Mutating a minibinder against a bacterial t-SNARE coiled-coil protein

The surface this binder covers is a long, mostly helical face of a bacterial t-SNARE coiled-coil homology domain-containing protein. Leucines, isoleucines and valines make up much of it, interspersed with charged and polar side chains. The binder is a 71-residue protein with three helices.

Target sequence: MSKRTLTVQDIMLMQRQLEAAEQLNNILGQTVAEIGDVVSGIESATVQDKKVAAALDKIKSAINNLEKKVEEFTKGLK

Starting binder sequence: NKEELLEEVEEIAEEMAEIFEELAEVIAEAAANGDEDLEDEEVRLESITKRFEKDFNPENAYEVFYRLANQ

Folding the sequences together gives this model.
């Protein structure tokens, strides 16, 4: 009987894992937003540099793809 | 499907690391060309990277996502 009963330690571990998952999702969202700010800053500073602009366009596409994957991941958690 | 969720988590972490590296390369290329003073952007990227690595430990993130997927 005792081996099938959830302990206080079991419940606390499960809650920490859930909190960690929520925190990881929040960190991902915040990091994506902050990267977007860095991209905007570079664009403002390098308006006439076509090589930099092309590289930033590639990074913007990667950010968009990442945002979609994070959104799908968030839906999967529900 | 739990296995598909784990694959998505790994892809997200890898893409984030690639974005950090690509941004660092763009800043370095622009600075080498003498185009602009990008010191502020470089400092911001470094701060973002350090905080992400501190708060989002790849080993801990994989472990957490593995456990969620196995429940």
């Amino acid at each position: 009987m005792s081996k099938r009963t959830l302990t206080v330690q079991d419940i606390m571990l499960m809650q920490r894992q859930l909190e960690a998952a929520e925190q990881l999702n929040n960190i991902l969202g915040q990091t994506v937003a902050e990267i977007g700010d860095v991209v905007s800053g570079i664009e403002s500073a390098t308006v006439q540099d076509k090589k930099v602009a092309a590289a930033l366009d590639k990074i913007k596409s990667a950010i968009n793809n990442l945002e979609k994957k994070v959104e799908e991941f968030t839906k999967g958690l529900k | 499907n739990k296995e598909e969720l784990l694959e998505e988590v790994e892809e997200i972490a890898e893409e984030m690391a690639e974005i950090f590296e690509e941004l660092a390369e763009v800043i370095a290329e622009a600075a080498a060309n003498g185009d602009e003073d990008l010191e502020d952007e470089e400092v911001r990227l470094e701060s973002i990277t350090k905080r992400f690595e501190k708060d989002f430990n790849p080993e801990n993130a994989y472990e957490v996502f593995y456990r969620l997927a196995n429940q």

Nothing here is measured in a lab: the structures are predicted, and each outcome is judged by a computed rating of the interface. Every variant is made from the best design so far and compared with it, and its mutations are kept only if it ranks higher.

What does R51→Q + L68→W do to the starting design? The pair is predicted to be neutral. Binder R51 forms a salt bridge with target E34, whereas glutamine finds no steady partner. At binder position 68, a leucine that only grazes target L77 becomes a tryptophan lying against target R16, Q17 and A20. The new packing may offset the lost charge pair, or neither may matter much.

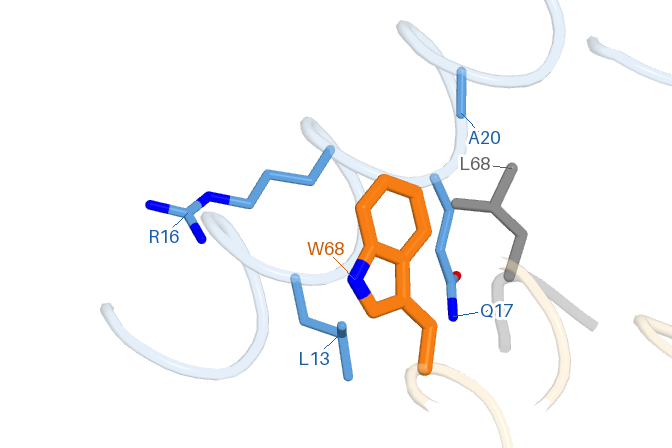
L68→W near target L13, R16, Q17 and A20, with the old binder laid onto the new pose, the old side chain gray, the new one orange and target residues blue. In every panel, a dashed line is a polar contact in that particular model; some don't hold up in repeat predictions, and the text doesn't count them.

How does L5→M + R67→S fare? It ranks about level with the starting design. Methionine, another flexible hydrophobic residue, takes over the leucine's contact with target F73. Binder R67 only brushes target Q17, so shortening it to serine probably gives up little.

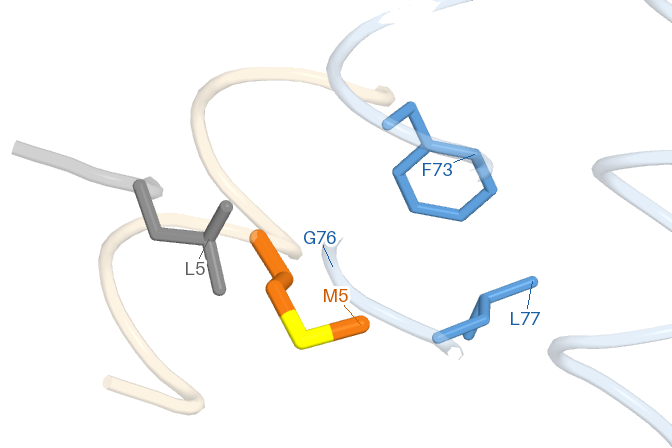
L5→M beside target F73, G76 and L77.

What follows from L23→A + D55→P? The modelled interface deteriorates sharply, and the binder can no longer be placed with confidence. Beforehand, binder L23 rests on target I59 and binder D55 on target I27. Alanine removes hydrophobic bulk, while proline lacks the backbone hydrogen that a helix uses for bonding. Either could be responsible.

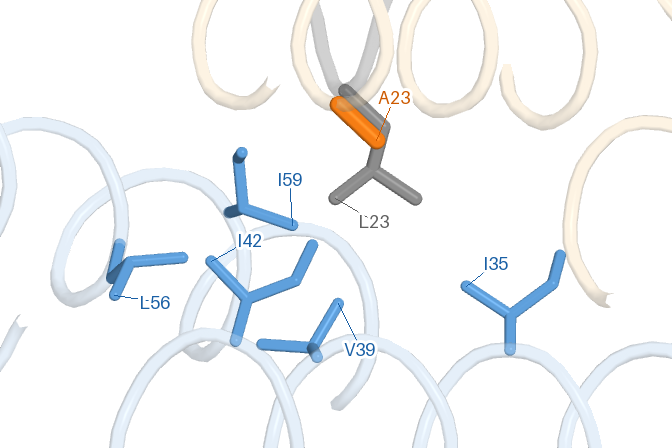
L23→A among target I35, V39, I42, L56 and I59.

And what of L23→F + F52→L? This variant ranks lower. At binder position 23, phenylalanine keeps target I59 and also reaches I35, V38, V39 and I42. At position 52, leucine holds target T31 but loses L28, and binder F20 and I27 lose contacts too. The new ring may crowd its neighbours or the old ring may be missed, but wider contact at one position evidently does not ensure a better design.

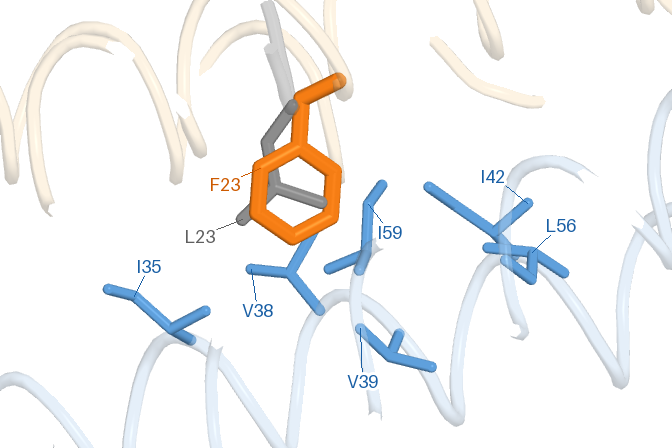
L23→F with target I35, V38, V39, I42, L56 and I59.

Where does D55→W + Q71→T rank? It comes out about equal to the starting design. Tryptophan meets target I27, just as the aspartate does. The binder's terminal threonine settles against target L13 and Q17 and hydrogen bonds to Q17, which the original glutamine only skims. Such bonds at a chain end may add little because they compete with water.

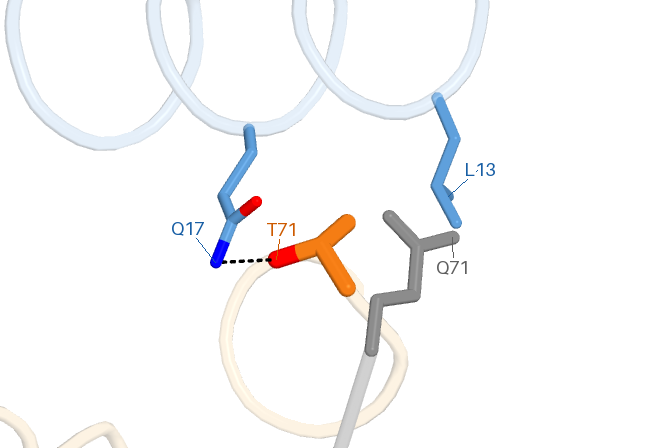
Q71→T next to target L13 and Q17, with the old binder laid onto the new pose.

What is the effect of E29→Y + D35→M? Together they are predicted to be harmless, but bring no gain. Tyrosine trades a salt bridge with target K51 for packing against K51 and V52. Methionine removes a negative charge close to target D49 and touches target T46, D49 and V52. Losing an attraction while relieving a repulsion may roughly balance out.

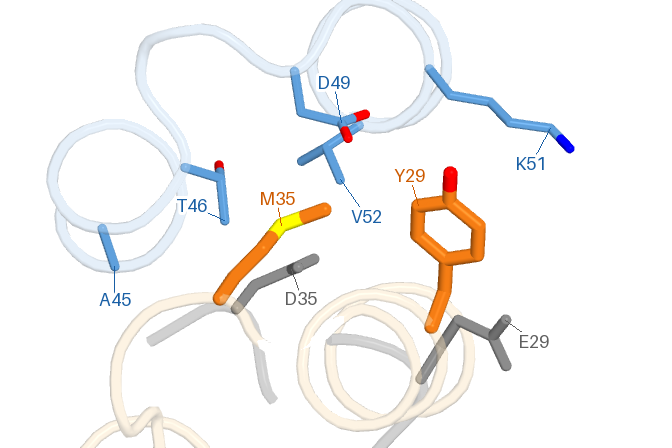
E29→Y and D35→M alongside target A45, T46, D49, K51 and V52.

How does the design respond to M16→D + F20→Y? The result is inferior by the score. Binder M16 spans target T31 and L66, but aspartate retains only L66. Tyrosine preserves the phenylalanine's contacts with target T31 and I35. A charge pressed against leucine is a plausible cost, though the added hydroxyl may also suit this largely nonpolar patch poorly.

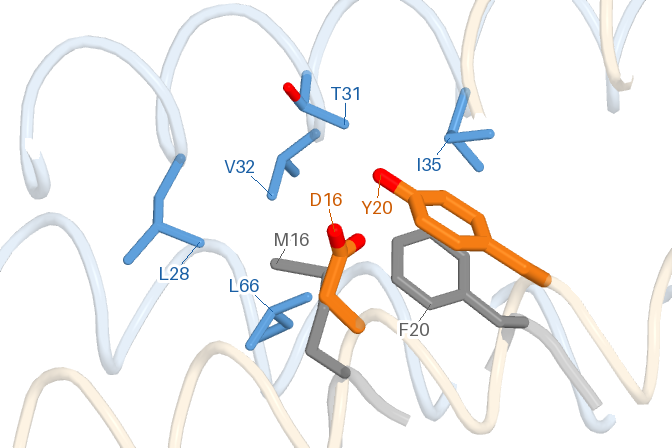
M16→D and F20→Y facing target L28, T31, V32, I35 and L66.

What happens with V26→K + F52→W? The combination is predicted to be strongly deleterious, and it yields no reliable arrangement of the complex. Binder V26 lies at the edge of contact with target I42, V52, A55, L56 and I59, a hydrophobic setting unlikely to welcome lysine. Binder F52 sits against target L28 and T31, where tryptophan may be too large. Without a trustworthy structure, both explanations remain guesses.

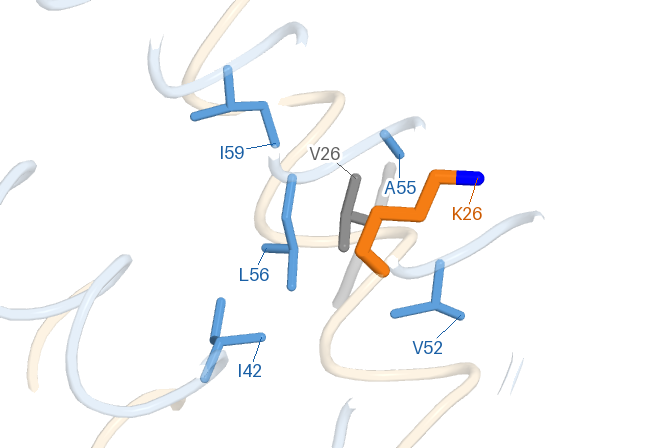
V26→K amid target I42, V52, A55, L56 and I59.

How does E22→I + E41→Q compare with the starting design? It ranks lower. Isoleucine keeps the contact with target I59, and glutamine adds target V38 to the existing G41 and I42. Elsewhere, binder R44 leaves target V38, and binder E29 replaces D35 as the like charge near target D49. These modest exchanges do not clearly explain the decline.

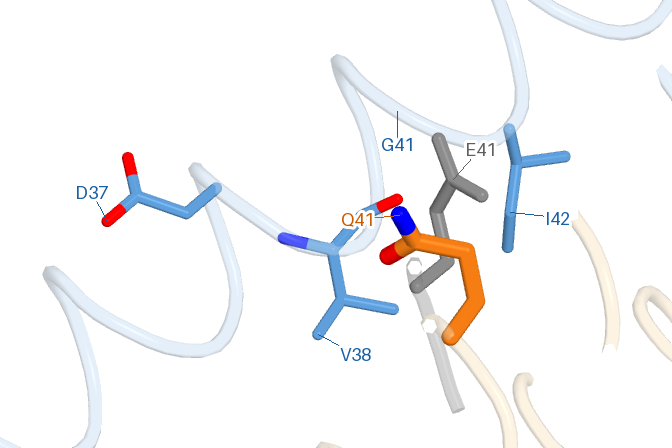
E41→Q beside target D37, V38, G41 and I42.

What comes of F20→Y + V26→I? The modelled interface deteriorates. Isoleucine reaches target A55, but tyrosine has no lasting contact where phenylalanine meets target T31 and I35, and binder I19 also lets go of target I35. Both variants containing F20→Y have now fallen behind, which casts suspicion on the hydroxyl without isolating it.

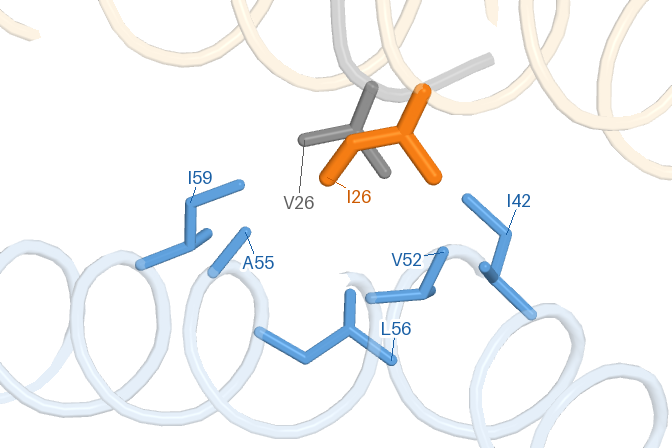
V26→I with target I42, V52, A55, L56 and I59.

What does E8→K + E41→Q bring? This pair is predicted to be neutral. Lysine lies against target F73, which the original glutamate hardly reaches, and glutamine again contacts target V38, G41 and I42. Since E41→Q is tolerated here, E22→I becomes the likelier cause of the decline when those two are combined, although E8→K could be masking a cost.

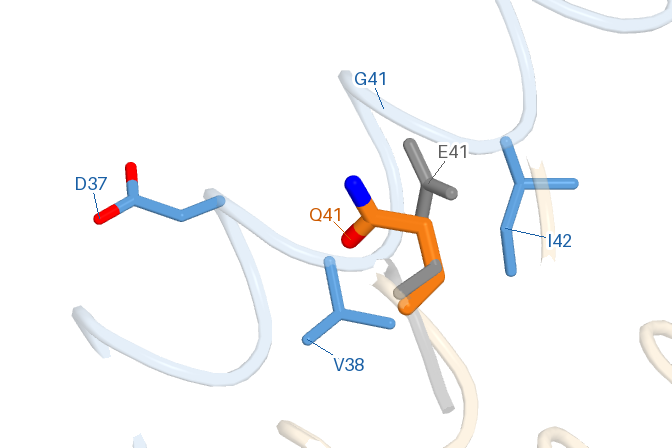
E41→Q in this variant, near target D37, V38, G41 and I42.

How does M16→N + E22→M turn out? It is predicted to be harmful. Methionine at binder position 22 maintains the contact with target I59. At position 16, firm contact with target T31 and L66 gives way to an asparagine that only grazes L28, T31, V32, I35 and L66. As with aspartate, a short polar side chain seems a poor substitute there, though the loss of binder E22 may contribute.

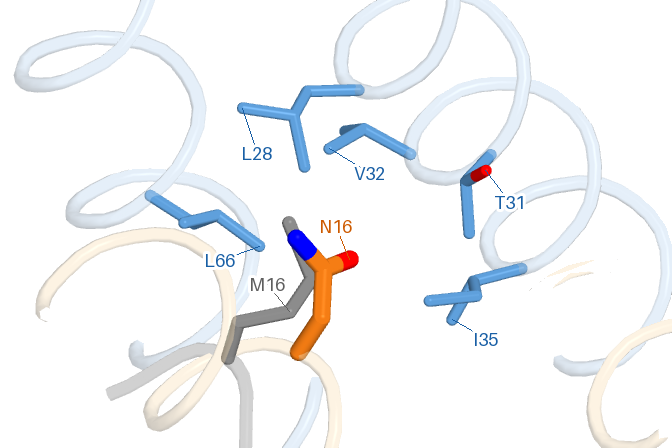
M16→N opposite target L28, T31, V32, I35 and L66.

What is the outcome of L5→N + I12→A? The modelled interface improves, and this variant becomes the best design so far. Asparagine stays against target F73. Binder I12 contacts target L28, L66, K69 and F73, whereas alanine just brushes L28 and L66. Meanwhile, binder V9 gains target L24, binder M16 gains target V32, and binder F56 gains target I27. Removing a branched side chain may let the surrounding surfaces fit better, but the credit belongs to the pair, and both mutations are carried forward.

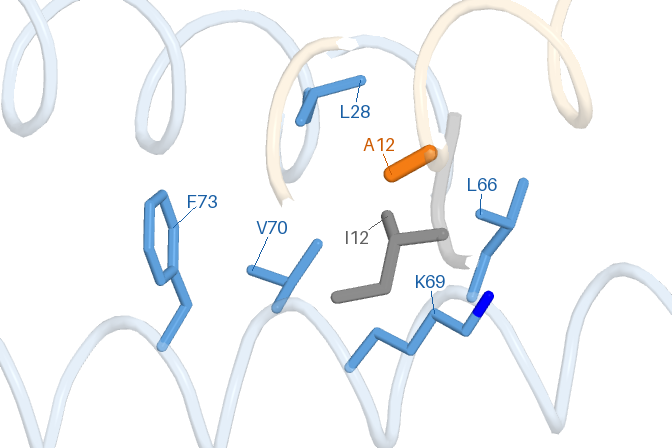
I12→A among target L28, L66, K69, V70 and F73.

On this new background, what does E29→R + L45→I do? It ranks far lower, with no dependable placement of the binder. The original contacts are faint, binder E29 with target K51 and V52 and binder L45 with target V38, so they hardly explain such a drop. Arginine might repel target K51, and isoleucine, which branches close to the backbone, might fit the binder's second helix less well.

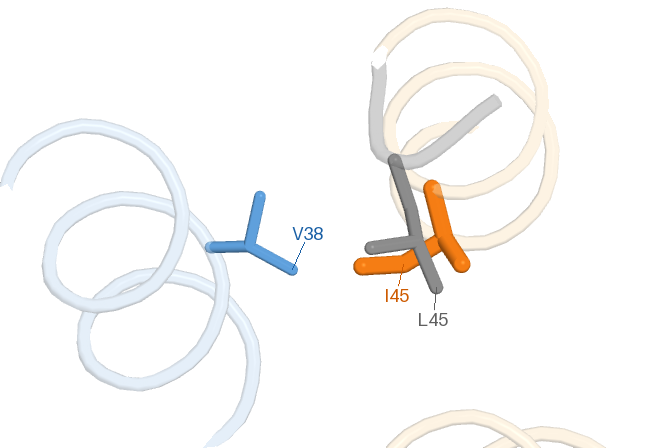
L45→I next to target V38.

How does K2→R + V26→A perform? It is superior by the score, so both mutations join the best design so far. Binder K2 touches target M14 and L18, while arginine has no consistent partner. At binder position 26, contact moves from target A55 and L56 to K51 and V52 as the binder shifts. Binder L6 now meets target F73, and binder E8 takes over the salt bridge to target K69 from binder E15. A small residue at position 26 may permit this seating, consistent with the poorer lysine and isoleucine variants, although none tests that position alone.

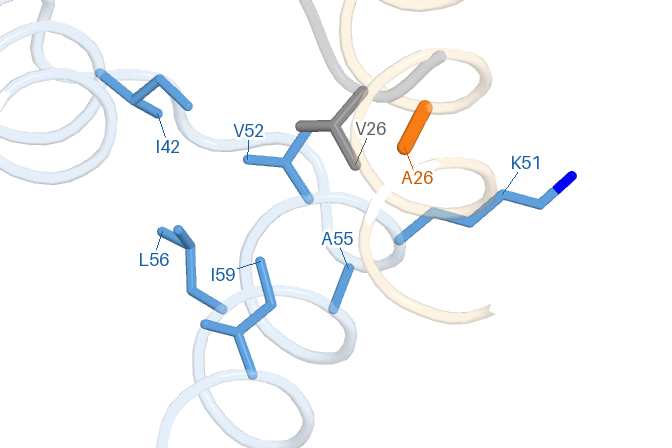
V26→A with target I42, K51, V52, A55, L56 and I59.

What results from adding E8→Q + E29→R? The variant is far inferior by the score. Both binder glutamates form salt bridges, E8 with target K69 and E29 with target K51. Glutamine merely skims target F73, while arginine lies against target K51 and V52, bringing positive charges together. The binder shifts, and its L6 and V9 lose contacts. E29→R features in two steep declines, whereas the tyrosine variant holds level, so repulsion seems a likelier problem at that position than the missing salt bridge alone.

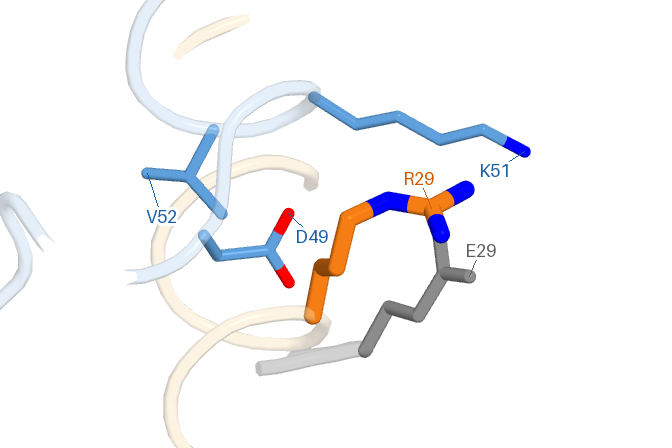
E29→R near target D49, K51 and V52.

What does F20→W + A30→G do? The pair is predicted to be very harmful. Tryptophan keeps the phenylalanine's contacts with target I35 and I59 but loses T31, and glycine scarcely reaches target D49, on which the alanine rests. Binder L23 and L38 also lose target I42 and V47, respectively. The larger ring may disturb nearby packing, and glycine may loosen the binder's first helix.

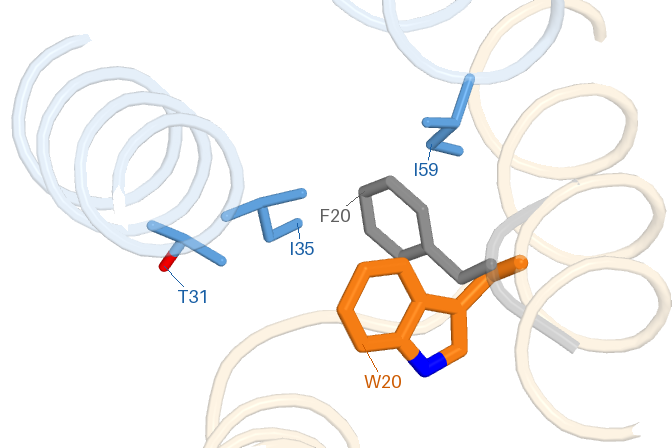
F20→W facing target T31, I35 and I59.

The best design overall carries K2→R + L5→N + I12→A + V26→A. It ranks far higher than the starting design, and its interface is predicted with confidence.

Final binder sequence: NREENLEEVEEAAEEMAEIFEELAEAIAEAAANGDEDLEDEEVRLESITKRFEKDFNPENAYEVFYRLANQ

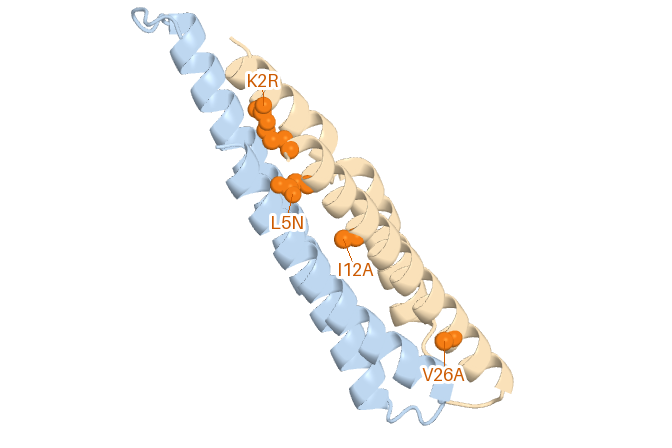
The whole final complex, with the target pale blue, the binder pale orange and the side chains that differ from the start shown as orange spheres.

What, then, does this target want from a binder? The predictions favor a hydrophobic stripe along the binder's first helix, where V9, M16, I19, F20 and L23 cover target residues including I35, I42, I59, L66 and F73. Binder I48, F52 and F56 extend that surface, and F65 reaches target A20, A21 and L77. Size appears to matter as well as chemistry: the preferred design has methionine at 16, leucine at 23 and phenylalanine at 20 and 52, but small alanines at 12 and 26.

Around this core, binder glutamates 8, 22 and 29 pair with target K69, K58 and K51, while the salt bridge from binder R51 looks more dispensable. Extra contacts near the binder's C-terminus show no clear benefit. Because every mutation comes with a partner, lessons about single positions are inferences. With that caution, the predictions favor avoiding short polar residues at binder position 16, tyrosine or tryptophan at 20, resized side chains at 23 and 52, hydrophobic replacements at 22, bulk or charge at 26, arginine at 29, and glycine or proline substitutions in the contacting helices.